The target is a DUF3293 domain-containing protein from Xanthomonadaceae, possibly just one domain of it. The binder is a 121-residue nanobody, numbered sequentially rather than by an antibody scheme.

Target sequence: MNDQHSIDDARLITLLHAYLAARYRWQSRSDWHDVVIGLPTPGLDLRYPDASSYGLLSAWNPQSDVRAPTENRRADKALEAELAATGLPCIPAFASAADRSWREPSWIVFGMQVEAFDALARRFGQLGTLWWRRESPVRLRMDARRPEGLEGDSDVDWLR

Starting nanobody: QVQLVETGGGLVQPGGSLRLSCAASGFTGVRPWEGWARQVPGKGLEWVSYITPSGNIYYQDSVKGRFTISRDNAKSTVYLQMNSLKPEDTAVYYCATFYYDDEDDEPYQSWGQGTQVTVSS

The predicted pose of the binder on its target:
Amino acid sequence: MNDQHSIDDARLITLLHAYLAARYRWQSRSDWHDVVIGLPTPGLDLRYPDASSYGLLSAWNPQSDVRAPTENRRADKALEAELAATGLPCIPAFASAADRSWREPSWIVFGMQVEAFDALARRFGQLGTLWWRRESPVRLRMDARRPEGLEGDSDVDWLR
Amino acid sequence: QVQLVETGGGLVQPGGSLRLSCAASGFTGVRPWEGWARQVPGKGLEWVSYITPSGNIYYQDSVKGRFTISRDNAKSTVYLQMNSLKPEDTAVYYCATFYYDDEDDEPYQSWGQGTQVTVSS
Repeated sequence: MNDQHSIDDARLITLLHAYLAARYRWQSRSDWHDVVIGLPTPGLDLRYPDASSYGLLSAWNPQSDVRAPTENRRADKALEAELAATGLPCIPAFASAADRSWREPSWIVFGMQVEAFDALARRFGQLGTLWWRRESPVRLRMDARRPEGLEGDSDVDWLR
Repeated sequence: QVQLVETGGGLVQPGGSLRLSCAASGFTGVRPWEGWARQVPGKGLEWVSYITPSGNIYYQDSVKGRFTISRDNAKSTVYLQMNSLKPEDTAVYYCATFYYDDEDDEPYQSWGQGTQVTVSS
């Protein structure tokens, strides 16, 4: 349960810009393929013709607070188990900083309704996630209220 | 494998029109994603319009009502009709196609070399 803004606006803006600049990728048999906020993902649509939607999330470093690798691996296993229990297809993915100062293993789940996806991400403490419908542009989802005075971004959804 | 050649760019006054063409060769028979992106000076690459394999068409908000994408399958050519051009449309325009190779079970993408569009008095 978390009811209040525990993150100040300056940190939230910093993280927003980091998430917008981050590199998100998935791997086919032999190559890595980008997931770019504001663009569609033709590679996923072509490879997975039955997918209706995509959700990209991580269990690593909730709220972007660095923690021990063993804690992150345990959370990742828990996320993998929850995704498996849904019966929905999913594939591994990765997110990393543009300057490669960090990288996180991630998952792309197919066909999850956005409300369930947001609830899952919130249980894992994830401030930023990606969700989009097939053939539509990728959207960044921020589990926070948009800071006063920040210009809106048409590719960003503020959830609170 | 797929090669793309853009034509139709140039210099035009505000309010003018241009028609960009993108001729493709080397397709393996699967209808691809096809579209246009642009590189505006001082900004990153942005998607302008695309046609999906299911035939759906997308336009960026800033160009809706002014630009029209179309495809001639017999000529393997995608067009972008650009009307009511504004100085902010000045950019290098790239066509792109995303396709799936059934033999490799792999997605691929191809981009053209780009064509300059300049809207200026």

The target's site combines a polar loop around S28, R29 and S30, a greasier stretch from L39 to L46 that borders R47, and a loop carrying E135. Every structure and outcome here is a computed prediction, with no experiment behind it.

## Trial 1: CDR3

Q: What does F98→L + Y100→F + D104→E + D105→G do to the starting design, our first baseline?

A: It is predicted to diminish binding, and no reliable pose emerges. In the baseline, binder F98 rests on target P42 and Y100 on L46 and R47, while D105 forms a salt bridge with R47. Glycine cannot keep that bridge, one possible cause among several.

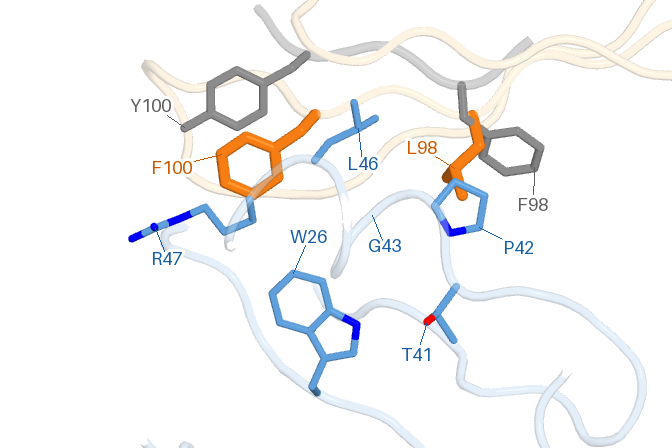
Y100→F and F98→L overlaid on the baseline pose near P42, L46 and R47, with old side chains gray, new ones orange and target residues blue. These views use one predicted model apiece and draw its polar contacts as dashes; the discussion ignores those that don't recur across predictions.

## Trial 2: CDR2 and CDR3

Q: How does Y50→E + Y99→M + D104→G fare?

A: The set is predicted to be damaging, leaving placement uncertain. Binder Y50 covers target P40 and hydrogen-bonds to the backbone of E135. Glutamate may suffer from trading that ring for a negative charge near another.

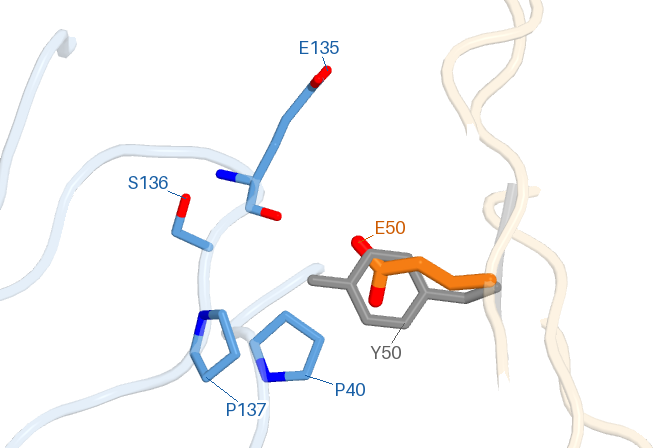
Y50→E overlaid on the baseline pose beside P40 and E135.

## Trial 3: Positions 52, 54 and 107

Q: What about T52→F + S54→K + P107→H?

A: Predicted binding falls, with no dependable pose. Two small hydroxyl residues that hydrogen-bond to target E135 give way to bulky ones, as does the proline against target H33 and G43. Crowding is a plausible cause.

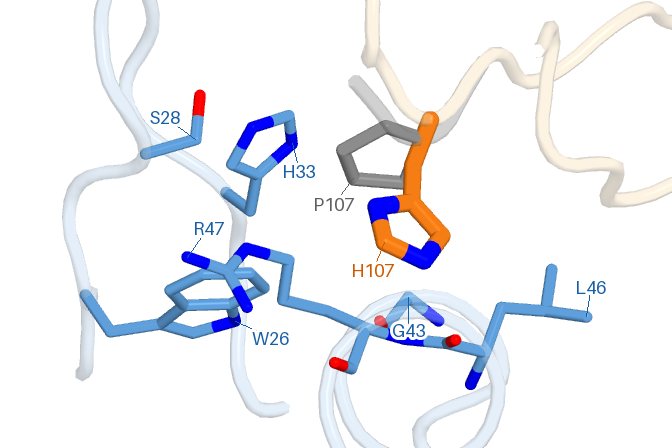
P107→H overlaid on the baseline pose near H33 and G43.

## Trial 4: Aromatics and charges

Q: What follows from Y50→F + T52→F + N56→D + Y100→R?

A: These are predicted to diminish binding, and the pose is unresolved. The first three remove groups that donate hydrogen bonds to target E135, while arginine brings positive charge toward target R47. Either could hurt.

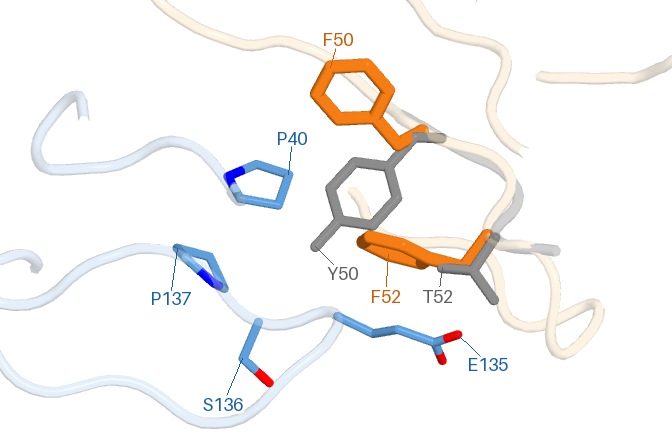
Y50→F and T52→F with P40 and E135.

## Trial 5: Smaller side chains

Q: How does T52→S + F98→V compare?

A: The pair is predicted to be damaging and yields no trustworthy pose. Serine retains a hydroxyl for target E135, and valine remains hydrophobic for P42, so the contacts offer no clear explanation.

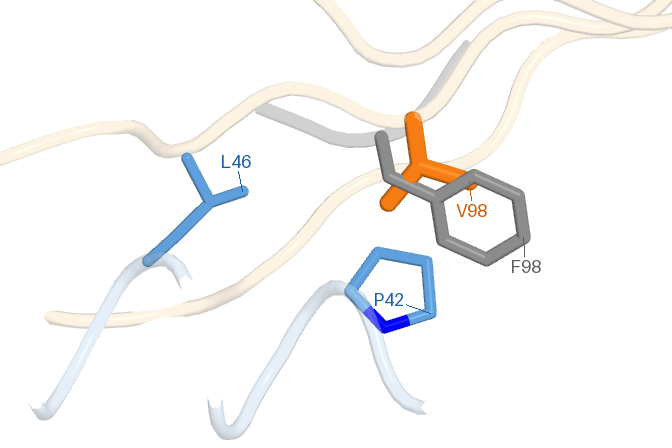
F98→V with P42 and L46.

## Trial 6: Two acids

Q: What happens with D105→Q + E106→W?

A: Binding is predicted to diminish, and the nanobody cannot be placed with confidence. Binder E106 hydrogen-bonds to target S28 and S30 and pairs with R29, while D105 pairs with R47. Neutralizing both probably costs these attractions.

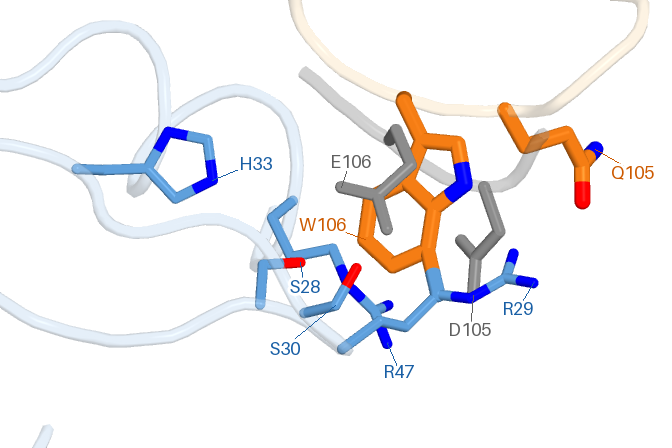
E106→W and D105→Q near S28, R29, S30 and R47.

## Trial 7: Conservative swaps

Q: What does R31→K + D105→E do?

A: It is predicted to boost binding and becomes the baseline. The longer acid at binder position 105 switches its salt bridge from target R47 to R29. Position 31 makes no lasting contact either way, though an indirect effect remains possible.

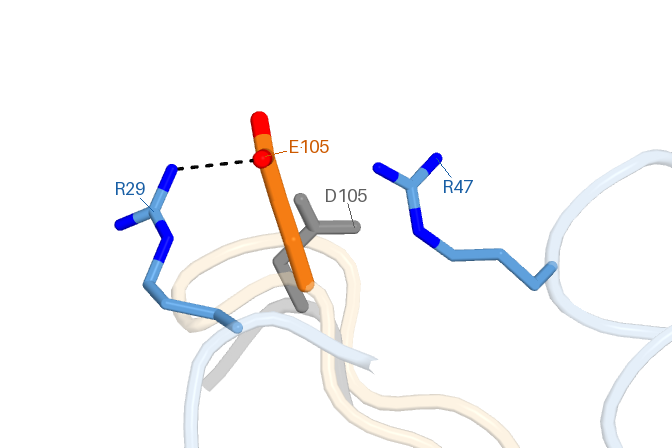
D105→E with R29 and R47.

## Trial 8: Mostly hydrophobic swaps

Q: And Y58→L + F98→V + E105→D + P107→V?

A: This set is predicted to be advantageous and carries forward. Binder V98 touches target L46 as well as P42, V107 keeps proline's partners H33 and G43, and D105 returns to R47. L58 leans on P40, giving up tyrosine's hydrogen bond to E135.

Better hydrophobic fit may outweigh two apparent costs: binder Y50 loses its backbone bond to E135, and binder E106 nears the like-charged target D31.

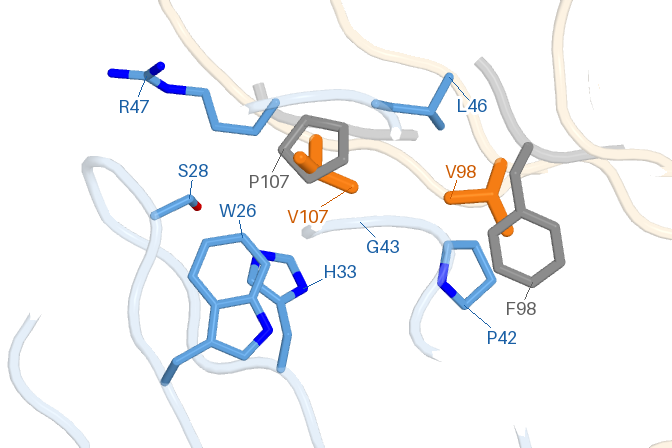
P107→V and F98→V with H33, P42, G43 and L46.

## Trial 9: CDR2

Q: What comes of T52→N + L58→P?

A: The pair is predicted to boost binding, giving a new baseline. Binder N52 touches target E135 without threonine's hydrogen bond, and P58 leaves P40 and only grazes E135. Binder W33 also loses contact with D45, L46 and E135. These losses do not explain the gain.

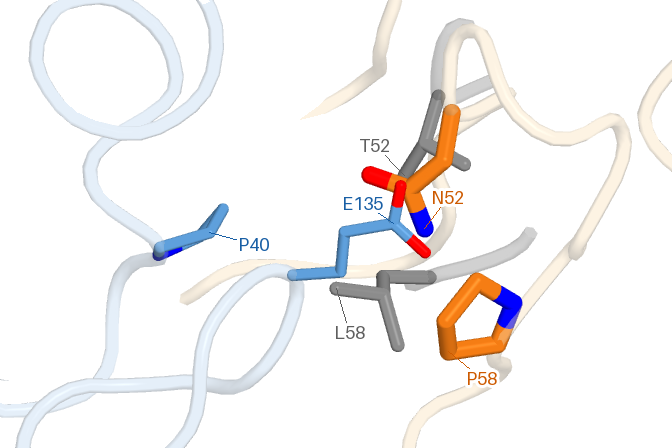
T52→N and L58→P with P40 and E135.

## Trial 10: Positions 54, 100 and 106

Q: How does S54→H + Y100→M + E106→L fare?

A: It is predicted to be severely damaging, with no credible pose. Leucine cannot reproduce E106's hydrogen bonds to the target's S28–D31 loop. The hydroxyl facing E135 and the ring on L46 and R47 also go, so all three regions may suffer.

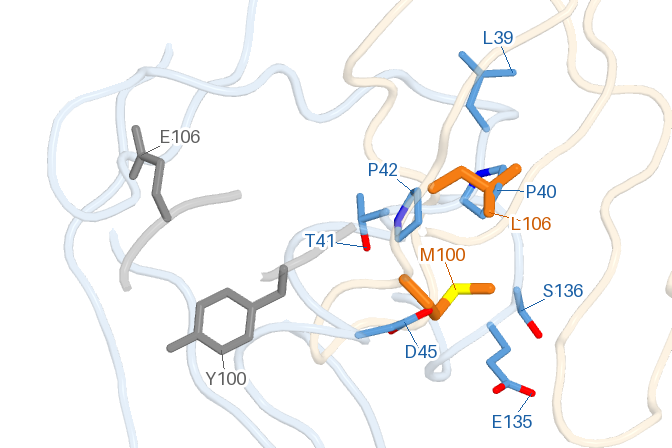
E106→L and Y100→M overlaid on the baseline pose, with target P40, P42, D45 and E135 drawn.

## Trial 11: Along CDR3

Q: What about V98→D + Y100→S + D104→G + E106→I?

A: Predicted binding drops sharply, and placement is unclear. Polar residues replace those covering target P42 and L46, while a hydrophobic one faces the polar loop. The chemistry looks mismatched on both surfaces.

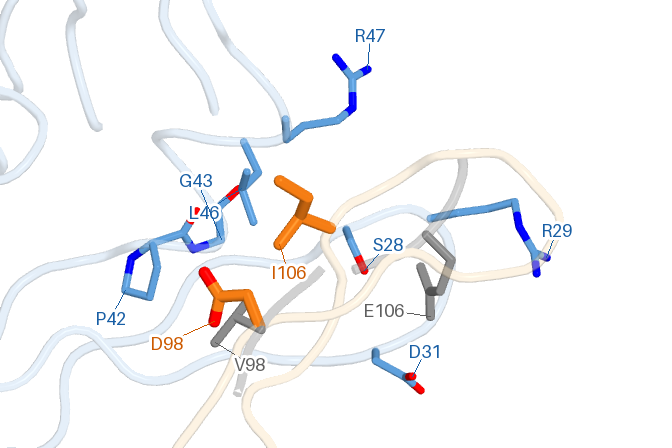
E106→I and V98→D overlaid on the baseline pose near S28, R29, P42 and L46.

## Trial 12: Positions 99 and 105

Q: What does Y99→W + D105→E do?

A: The pair is predicted to diminish binding greatly, leaving no reliable pose. Binder Y99 only brushes target L46, and D105 pairs with R47. Glutamate was part of trial 7's gain, so the larger ring or the changed surroundings may be responsible.

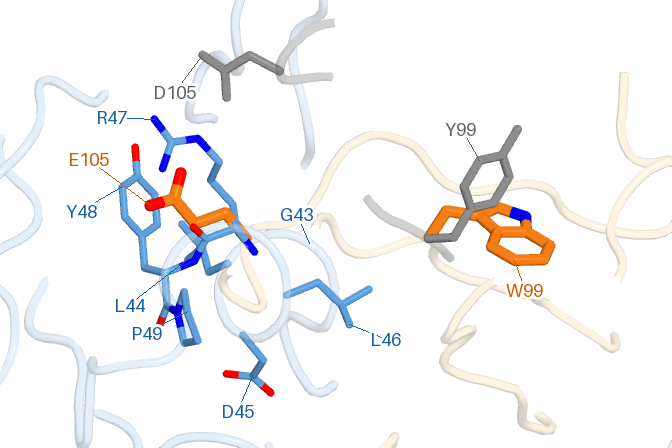
Y99→W and D105→E overlaid on the baseline pose near L46 and R47.

## Trial 13: All three loops

Q: How does G29→F + N52→S + P58→F + D104→Y compare?

A: It is predicted to be damaging. Yet binder S52 hydrogen-bonds to target E135, F58 spreads over P40 and E135 to P137, and W33 regains its lost partners. F29 makes no lasting contact, and Y104 keeps the backbone bond to target R29. Binder E106 loses its hold on D31, but the contacts hardly account for the decline.

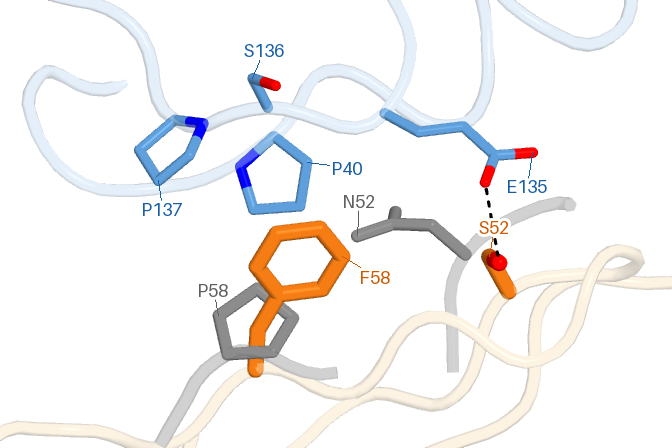
P58→F and N52→S near P40, E135 and P137, with the old binder overlaid on the new pose.

## Trial 14: CDR1 and position 98

Q: What follows from V30→S + P32→S + W33→Y + V98→R?

A: The set is predicted to be highly damaging, and the nanobody docks differently. Binder W33 and V98 both sit on target P42, whereas Y33 and R98 meet P92 and W107, and S32 hydrogen-bonds to D76. Disrupting the hydrophobic cover of P42 may dislodge the original pose.

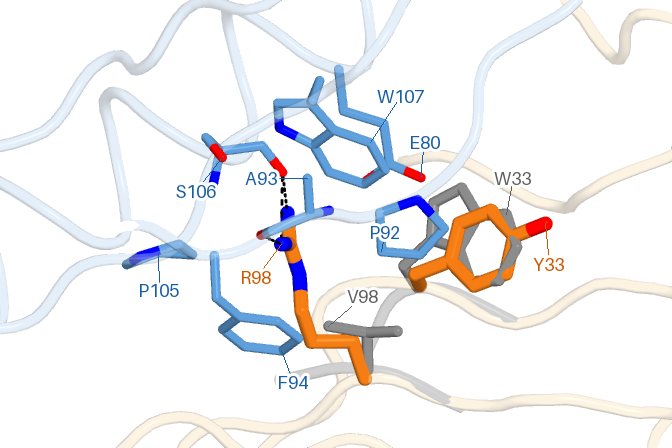
V98→R and W33→Y near P92, F94 and W107, with the old binder overlaid on the new pose.

## Trial 15: Polar positions

Q: What happens with Y50→E + N56→G + D104→E + D105→T?

A: A large loss of binding is predicted, with the pose undetermined. As in trial 2, an acid replaces the ring beside target P40 and E135, and threonine cannot form a salt bridge with R47. Both are plausible culprits.

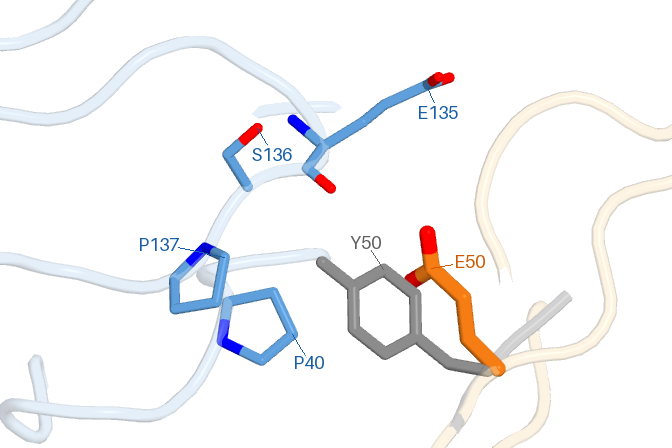
Y50→E overlaid on the baseline pose beside P40 and E135.

## Trial 16: Positions 52, 102 and 109

Q: And N52→S + D102→P + Q109→E?

A: These replacements are predicted to be advantageous and enter the baseline. Binder S52 adds a hydrogen bond to target E135, as does N56, and P53 reaches L46. E109 bonds to target H33, which glutamine did not engage. P102 stays clear of the target but might stiffen CDR3. No replacement can be credited alone.

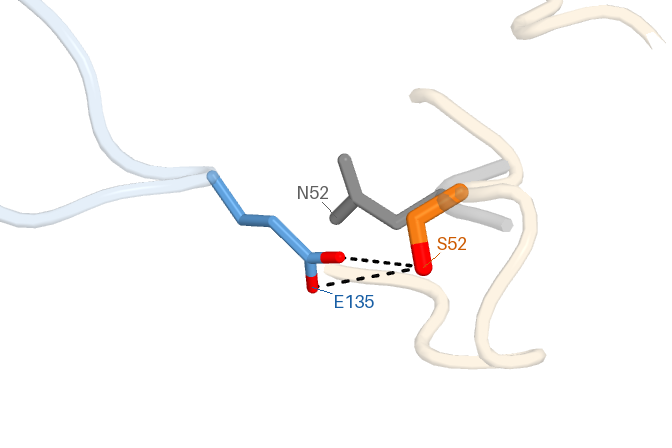
N52→S with E135.

## Trial 17: Positions 58 and 104

Q: How does P58→L + D104→Y fare?

A: The pair is predicted to diminish binding sharply. Binder L58 settles on target P40, W33 gains L46 and E135, and Y104 preserves the backbone bond to R29. E109 loses its bond to H33, which may contribute but seems too little to explain the drop.

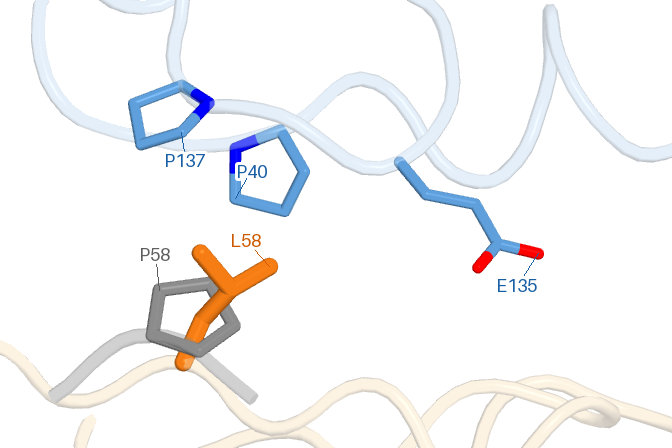
P58→L near P40 and E135, with the old binder overlaid on the new pose.

## Trial 18: Positions 32 and 104

Q: What does P32→A + D104→Y do?

A: It is predicted to be damaging. Position 32 stays off the target, and Y104 again keeps its backbone bond. Binder W33 gains contacts, while Y50 no longer rests against target E135, nor V107 against S28. All three variants with Y104 fall behind, hinting that aspartate matters, though this replacement is never tested alone.

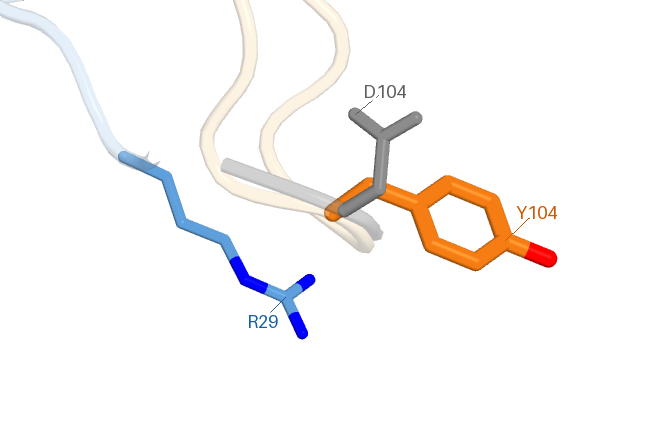
D104→Y with R29.

## What the target wants

The best design comes from trial 16 and is predicted to bind far better than the start, with a confidently modelled interface. It carries R31→K + T52→S + Y58→P + F98→V + D102→P + P107→V + Q109→E.

Final nanobody: QVQLVETGGGLVQPGGSLRLSCAASGFTGVKPWEGWARQVPGKGLEWVSYISPSGNIPYQDSVKGRFTISRDNAKSTVYLQMNSLKPEDTAVYYCATVYYDPEDDEVYESWGQGTQVTVSS

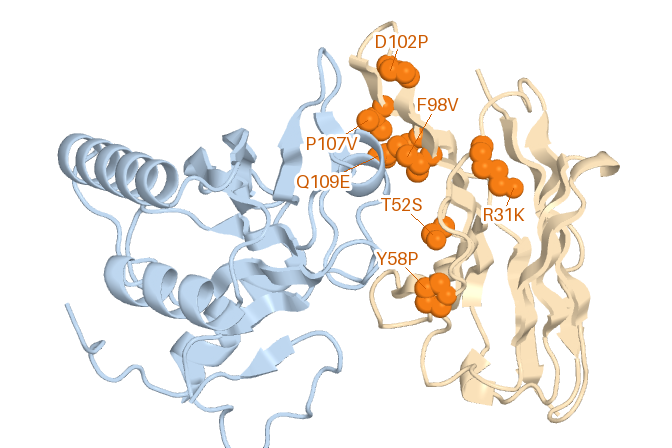
The final complex, with the target pale blue, the binder pale orange and side chains that differ from the start as orange spheres.

Because replacements come in groups, individual preferences are inferences. The predictions favor hydrophobic cover for the target's L39–L46 stretch: binder W33, W47 and Y50 on P40, V98 on P42 and L46, V107 on G43, and Y100 across L46 and R47. Target E135 suits small hydrogen-bond donors, here binder S52, S54 and N56, with Y50 bonding to its backbone.

They also favor an acidic CDR3, with an acid at 105 for a target arginine, E106 for the S28–D31 loop, E109 for H33, and D104 retained. They disfavor acids at binder positions 50 and 56, bulky residues at 52 and 54, charge at 98, hydrophobic residues at 106, and replacing Y100. Extra contacts alone are a poor guide, since the top prediction has a proline at 58 that contributes almost none.